The starting design was a 90-residue helical minibinder set against a glutathione peroxidase from Basidiomycota, or possibly one domain of it. Nothing was assayed: every structure and every effect on binding was a model's prediction.

Target sequence: MSAAVKQLVDTAISSQFIAVFSKSYCPYCRKAKALLNELSLPEGKSIKVFELDELDNGADIQNYLAEKTGQRTVPNIFIQGKHVGGSDDLSKAKSSGALTKLIQV

Starting binder sequence: SNELSQRAKALGQDFSPEEMKRRLHIMFNVHPENLMTPKIRKEILAAVDQLSAEDLERIRQAAKEAGDDEDAFEGIGEVVEPEAKRLRAQ

Predicted complex (target, then binder):
């Protein structure tokens, strides 16, 4: 595993309020992005999307995410450094109220 | 949502290359809740049209080996992505 890929992913997860690893053609990713864009985020906080199918190192990033989290599939979602999971996991977090807690600062 | 994943898993069956491409067109040209932008859709469908018999066999194997329907879709996308990137670079 490239040290550059590890640093890129770990930095993205630690530095982005919400990080979504995504593929531009994936409808599950569009569903997750739509849900996240409906949220009322704290002042100055935003969502960063990484479209892996458009990145030269996207496959390496996806491999590292699988190693790090046990999840290879996209969307692969992190909120304040915590691994939320995919589209279904995000929907469950929203309906349970856990998502509201995850986006509190 | 399940329809797209079920179509992906079904590609593990022994379809002809022509039928495989037809089913891939349907899968990627999905109903409104699976909204690709028109630009991305055009790129993906053009890539499907360019898939070799070898690529189609890789898709069949990816769908067969997938643990669930979402894994099948992911594996199929990984075969199509390089061709889409190649066409984009032209």
């Amino acid at each position: 595993m490239s040290a550059a890929v590890k640093q890129l992913v770990d930095t993205a997860i630690s530095s982005q309020f919400i990080a979504v690893f995504s593929k531009s053609y994936c409808p599950y990713c569009r569903k997750a992005k739509a849900l996240l864009n409906e949220l009322s985020l704290p002042e100055g906080k935003s969502i960063k999307v990484f479209e892996l199918d458009e990145l030269d190192n996207g496959a390496d990033i996806q491999n590292y995410l699988a190693e790090k989290t046990g999840q290879r599939t996209v969307p692969n979602i992190f909120i304040q450094g915590k691994h939320v999971g995919g589209s279904d996991d995000l929907s469950k977090a929203k309906s349970s109220g856990a998502l509201t807690k995850l986006i509190q600062v | 949502s399940n329809e797209l994943s079920q179509r992906a898993k079904a590609l593990g069956q022994d379809f002809s290359p022509e039928e495989m491409k037809r089913r891939l067109h349907i899968m990627f040209n999905v109903h409104p809740e699976n909204l690709m932008t028109p630009k991305i859709r055009k790129e993906i469908l053009a890539a499907v049209d360019q898939l070799s018999a070898e690529d189609l066999e890789r898709i069949r194997q990816a769908a067969k080996e997938a643990g669930d329907d979402e894994d099948a879709f992911e594996g199929i996308g990984e075969v199509v992505e390089p061709e889409a990137k190649r066409l984009r670079a032209q």

The binder lay with its fifth helix across the target segment from Tyr25 to Tyr28, where a loop runs into a helix. Binder Phe73 covered this segment, while the glutamates along its helix reached outward: Glu70 to target Tyr28, Glu74 and Glu81 to target Lys23, and Glu78 to target Arg72. Elsewhere in the binder, Leu4, Leu35, Met36, Ile40 and Ile44 added packing contacts. Each variant was built on, and compared with, the best design so far, called the baseline.

The first change, I40L, fell in the binder's third helix, where Ile40 rested against target Ser24. In predicted binding, the advantage went to the baseline. The variant could not be placed reliably on the target, so no contacts explained the loss, although moving the side chain's branch point may have disturbed local packing.

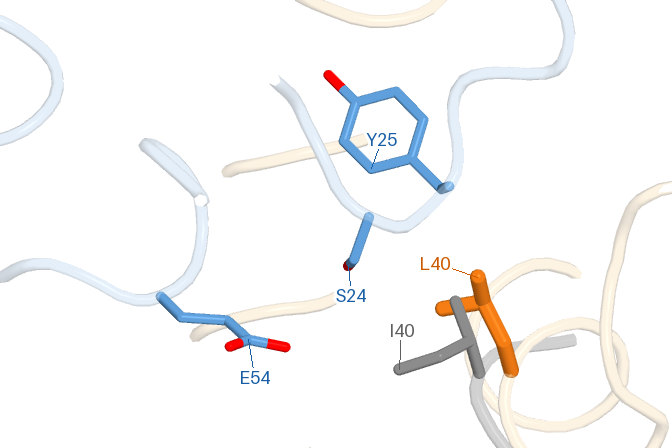
I40L near target Ser24, Tyr25 and Glu54, with the old side chain in gray, the new one in orange and target residues in blue. Throughout, dashed lines are the polar contacts of just the one model drawn; the discussion ignores those that don't recur across predictions.

E81K reversed a charge on the fifth helix. Binder Glu81 had formed a salt bridge with target Lys23, hydrogen-bonded to Tyr25 and lain against Asp53. The modelled interface after this change was plausibly less stable. No dependable pose emerged, but a lysine would be expected to repel the target lysine that the glutamate had attracted.

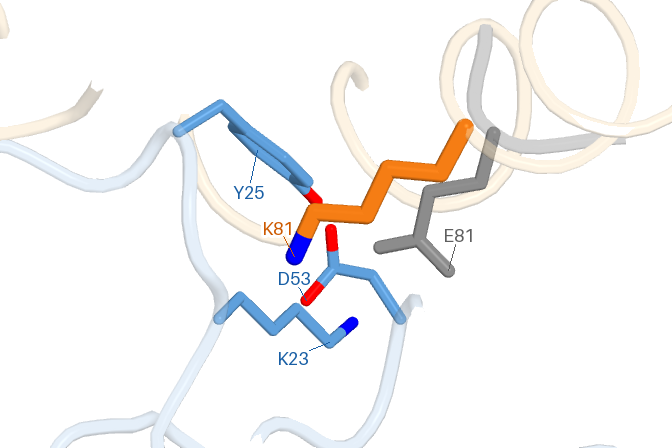
E81K laid onto the earlier design's pose, with target Lys23, Tyr25 and Asp53.

H31I replaced a binder loop histidine that had no lasting contact with the target. Predicted binding improved greatly, and the variant became the baseline. Ile31 settled against target Pro27, whose nonpolar ring probably suited a hydrocarbon side chain better than a polar imidazole. The surroundings shifted too: binder Leu4 reached target Tyr28, binder Leu35 reached target Lys31, and binder Ile40 left target Ser24. The salt bridge to target Lys23 passed from binder Glu81 to Glu78.

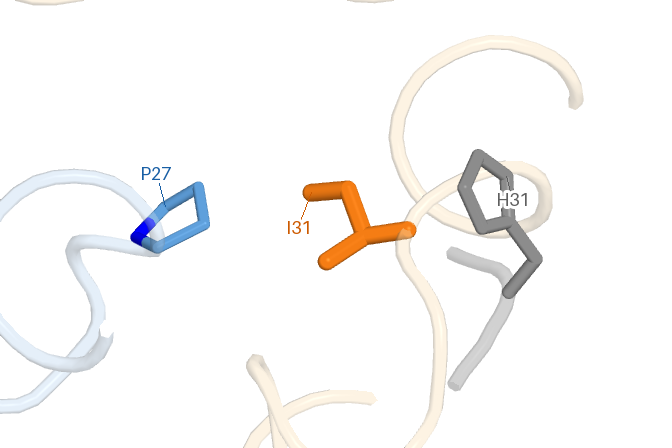
H31I beside target Pro27.

E78D shortened binder Glu78, which now paired with target Lys23 and hydrogen-bonded to target Gln62. Judged against the baseline, the variant's predicted hold was looser. Asp78 kept the salt bridge but took target Tyr25 as its hydrogen-bond partner, and binder Leu35 slipped off target Arg30. In this arrangement, the shorter acid may have lacked the reach to serve both Lys23 and Gln62.

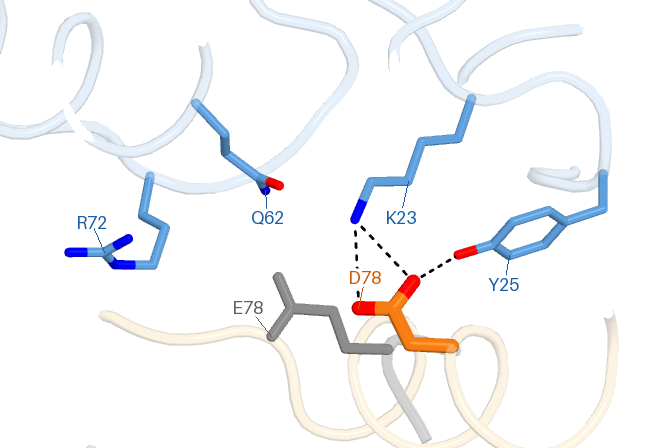
E78D with target Lys23, Tyr25, Gln62 and Arg72.

E78N put a short, neutral amide in place of the same glutamate, the partner of target Lys23 and Gln62. Incorporating it was predicted to reduce affinity sharply. Asn78 made only a hydrogen bond to Lys23. Since the similarly sized aspartate had cost less, the missing negative charge was the likely source of the extra penalty.

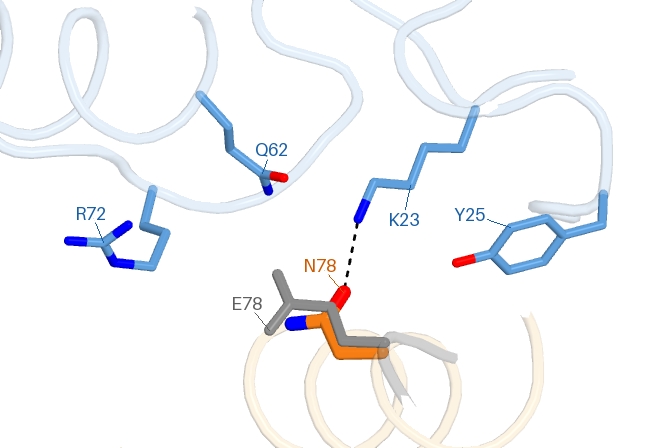
E78N with target Lys23, Tyr25, Gln62 and Arg72.

E70A trimmed a fifth-helix glutamate that leaned on target Tyr28 and sat near the like charge of target Asp88. For computed binding, the change was detrimental. Ala70 had no steady partner; elsewhere, target Arg30 gained a backbone hydrogen bond with binder Asn34 and lost touch with binder Leu35. The glutamate's packing against the tyrosine was apparently worth more than any relief from repulsion.

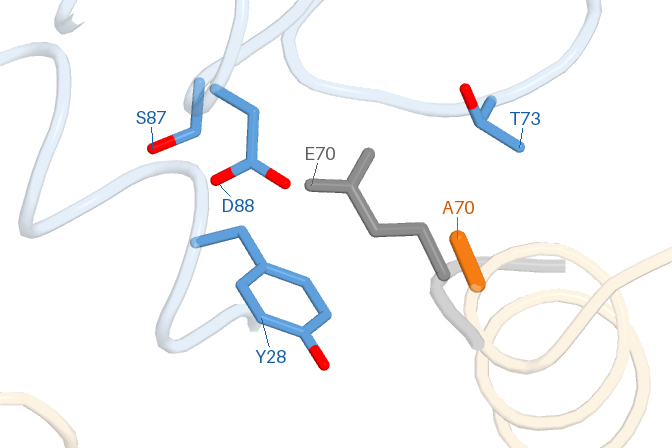
E70A among target Tyr28, Thr73, Ser87 and Asp88.

G77Q added a side chain where binder Gly77, on the fifth helix, just grazed target Tyr25. The predicted advantage lay with the baseline, by a wide margin. The variant found no trustworthy placement. Glycine probably let the helix approach the tyrosine closely, leaving too little room for glutamine.

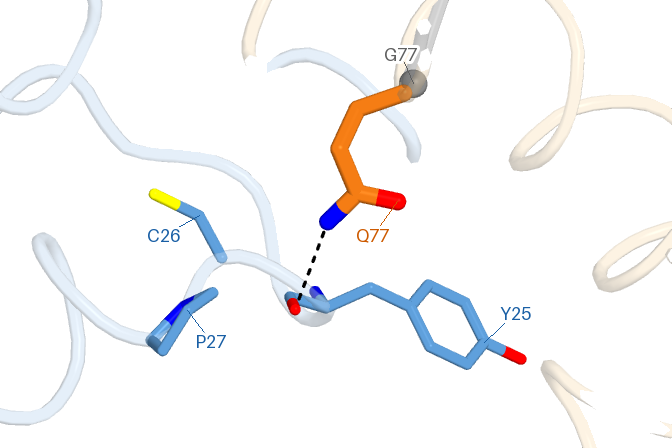
G77Q near target Tyr25, Cys26 and Pro27.

F73P exchanged the binder's aromatic ring over target Cys26, Pro27 and Tyr28 for a proline. The predicted interface was plausibly far less stable, and its geometry was uncertain. Proline offered much less surface and, lacking a backbone amide hydrogen, may also have distorted the fifth helix.

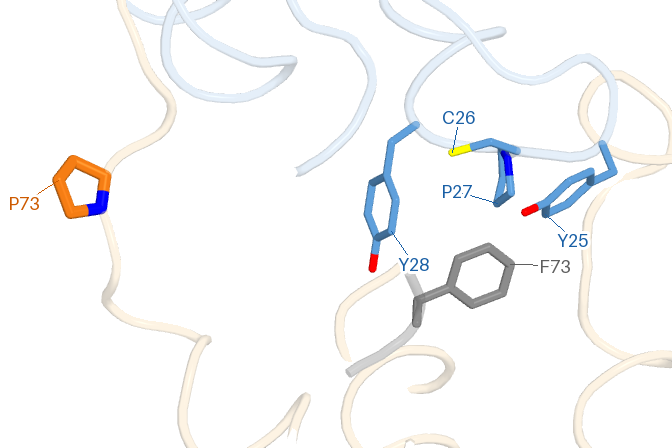
F73P laid onto the earlier design's pose, with target Tyr25, Cys26, Pro27 and Tyr28.

F73I substituted a branched aliphatic side chain for that same ring, which spanned target Cys26 to Tyr28. Modelled binding suffered heavily. Again there was no reliable pose to inspect, but the result suggested that hydrophobicity alone was insufficient and that phenylalanine's reach and flat face mattered.

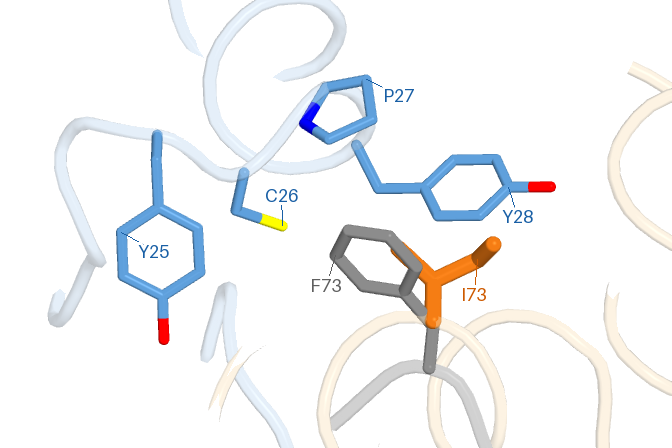
F73I with target Tyr25, Cys26, Pro27 and Tyr28.

L35W enlarged a binder loop leucine nestled among target Pro27, Arg30 and Lys31. Compared with the baseline, the variant's computed grip was much looser. Its position on the target remained unresolved. The rigid indole was probably too bulky for a spot where leucine fitted between a proline ring and the stems of basic side chains.

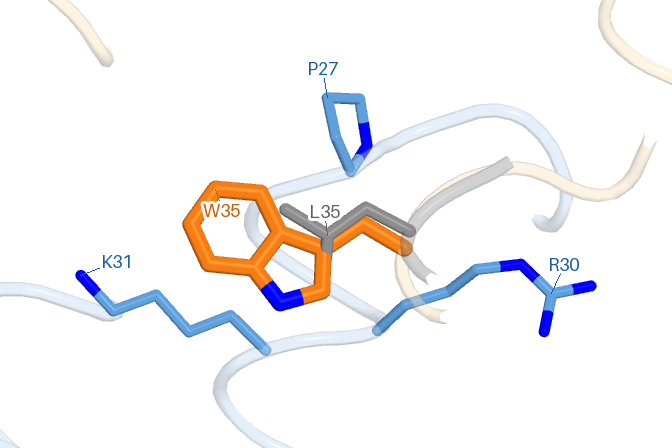
L35W beside target Pro27, Arg30 and Lys31.

F73V placed a small, branched residue where binder Phe73 covered target Cys26, Pro27 and Tyr28. The model predicted a large drop in affinity. Of those partners, Val73 retained only Tyr28, while binder Glu70 came up against target Asp88. As with proline and isoleucine, the likely trouble was that a smaller side chain could not cover the whole patch.

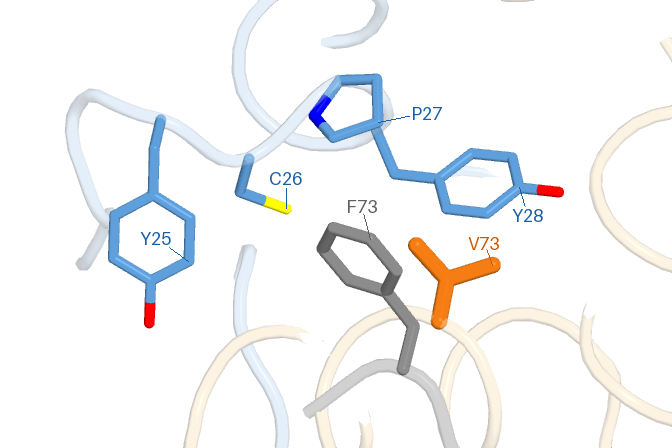
F73V with target Tyr25, Cys26, Pro27 and Tyr28.

A84I enlarged an alanine, farther along the binder's fifth helix, that made no consistent contact. For predicted binding, the change was beneficial, and it joined H31I in the baseline. Ile84 met target Tyr25, as did binder Ile44, suggesting that the added bulk helped enclose the ring in nonpolar surface. Binder Asn34 gained a backbone hydrogen bond to target Arg30, and binder Glu70 bonded to the backbone of target Ser87. Meanwhile, binder Glu81 drew away from the like-charged target Asp53, binder Leu35 left Arg30, and binder Glu78 lost its salt bridge to target Lys23.

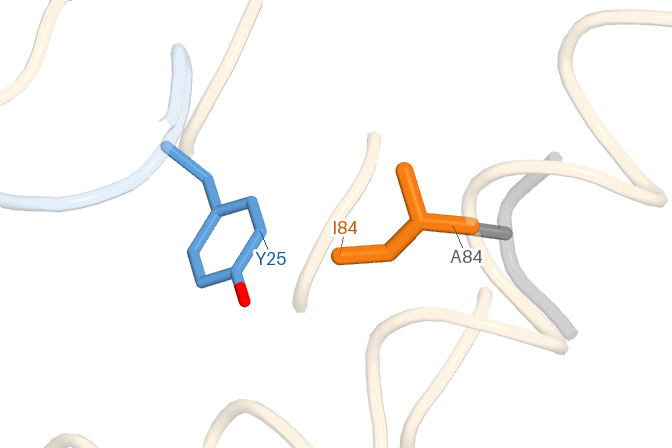
A84I beside target Tyr25.

L4I altered the binder's first helix, where Leu4 lay against target Tyr28. On predicted binding, the baseline came out ahead. Ile4 only brushed target Pro27 and Tyr28. Although binder Ser5 gained a hydrogen bond to Tyr28, binder Glu70 lost its bonds to the backbone of target Ser87 and Asp88. Branching closer to the main chain may have spoiled the fit around the tyrosine and displaced its neighbours.

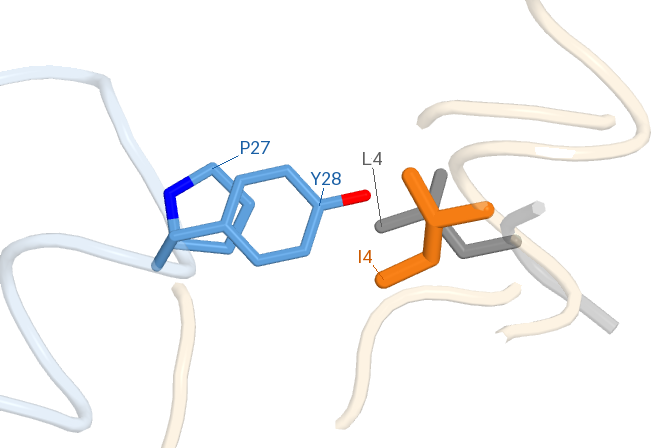
L4I near target Pro27 and Tyr28.

D71E lengthened a fifth-helix aspartate that scarcely reached target Thr73. The computed interface was plausibly more stable, and the change was carried into the baseline. Glu71 rested against Thr73, and binder Asp69 gained a hydrogen bond to target Tyr28. With the charge unchanged, the benefit probably came from the extra methylene's reach, perhaps helped by glutamate's greater preference for helices.

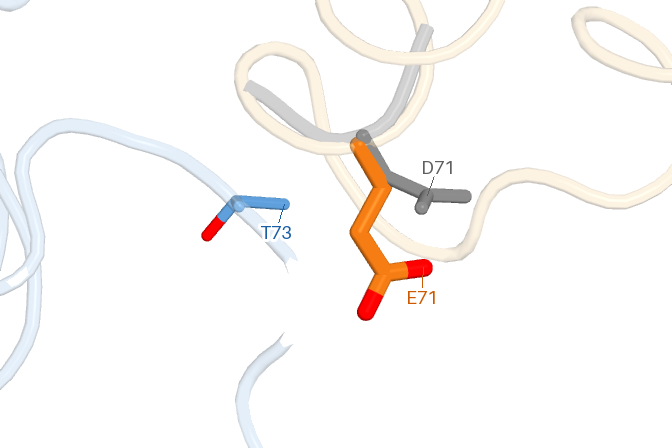
D71E beside target Thr73.

E78D was then made on this baseline, in which binder Glu78 had only glancing contact with target Lys23, Tyr25, Gln62 and Arg72. Predicted binding was essentially unaffected, and the baseline stood. Asp78 formed a salt bridge with Arg72, but binder Gly77 lost its backbone hydrogen bond to Tyr25, and binder Glu81 no longer pressed against Lys23. Gains and losses may have cancelled. Shortening probably cost less than before because the glutamate no longer had firm interactions to give up.

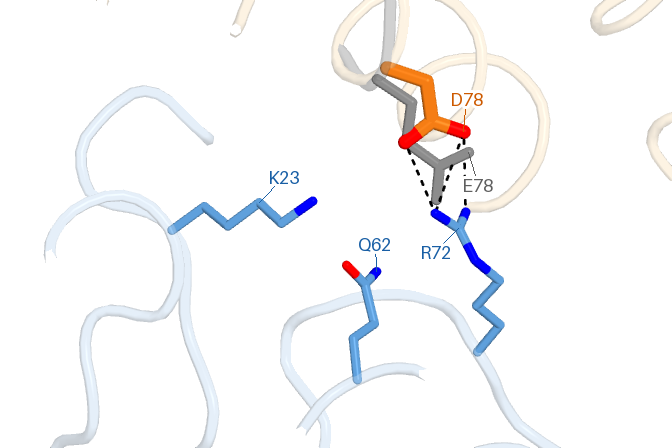
E78D with target Lys23, Gln62 and Arg72.

D69L replaced a fifth-helix aspartate that both touched and hydrogen-bonded to target Tyr28. The variant's predicted hold was neither appreciably firmer nor looser, and the change was not kept. Leu69 stayed against the tyrosine without the hydrogen bond. Binder Met36 and Lys85 gained contacts with target Pro27 and Asp53, respectively, while target Tyr28 lost binder Leu4 and target Tyr25 lost binder Ile44 and Phe73. The rearrangement appeared to be an even trade.

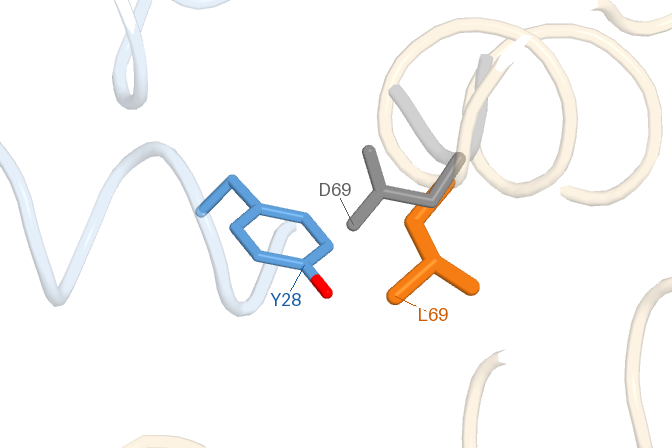
D69L beside target Tyr28.

E74H changed a binder glutamate that formed a salt bridge with target Lys23, touched Thr73, and hydrogen-bonded to Gln62 and the backbone of Val74. Introducing histidine lowered the predicted affinity. His74 lay against target Arg72 and Thr73 but made none of those polar bonds, presumably because a largely neutral ring could not reproduce the carboxylate's charge and geometry.

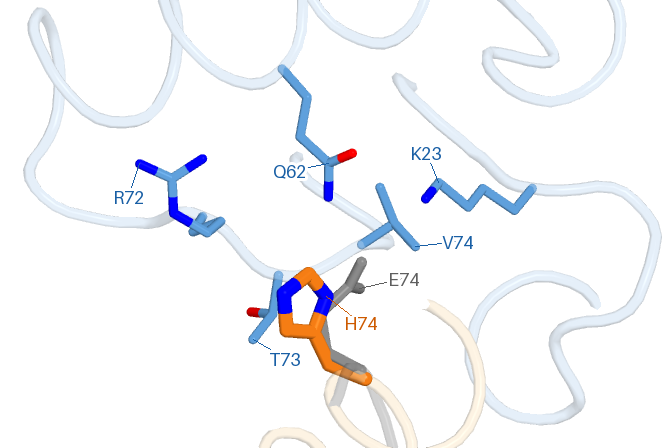
E74H among target Lys23, Gln62, Arg72, Thr73 and Val74.

The best design overall carried H31I, A84I and D71E. It ranked far above the start in predicted binding, and its interface was modelled with confidence.

Final binder sequence: SNELSQRAKALGQDFSPEEMKRRLHIMFNVIPENLMTPKIRKEILAAVDQLSAEDLERIRQAAKEAGDDEEAFEGIGEVVEPEIKRLRAQ

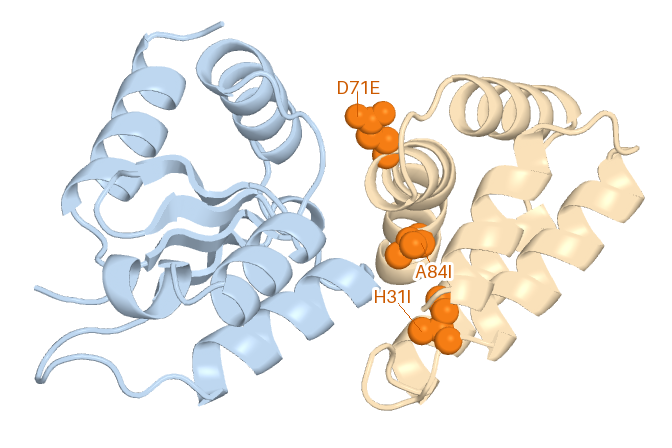
The final complex, with the target in pale blue, the binder in pale orange and the side chains changed by H31I, D71E and A84I as orange spheres.

The predictions favored a binder that closely covered the target's Tyr25 to Tyr28 segment, with phenylalanine at binder position 73 as the centre and glycine at 77 leaving room for the approach. Around these, they favored aliphatic side chains of particular shapes: binder Ile31 and Leu35 at target Pro27, binder Ile40 and Ile84 at target Tyr25, and binder Leu4 at target Tyr28. The polar border was best served by glutamates, with binder Glu74 and Glu81 facing target Lys23, binder Glu70 reaching the backbone of target Ser87 and Asp88, and binder Glu71 meeting target Thr73. Binder position 69 tolerated aspartate or leucine, and position 78 preferred an acid, whose best length depended on its surroundings. The changes to avoid were shrinking the central aromatic residue, adding bulk at binder positions 35 or 77, interchanging leucine and isoleucine at 4 or 40, and neutralizing or reversing the acids at 70, 74, 78 and 81.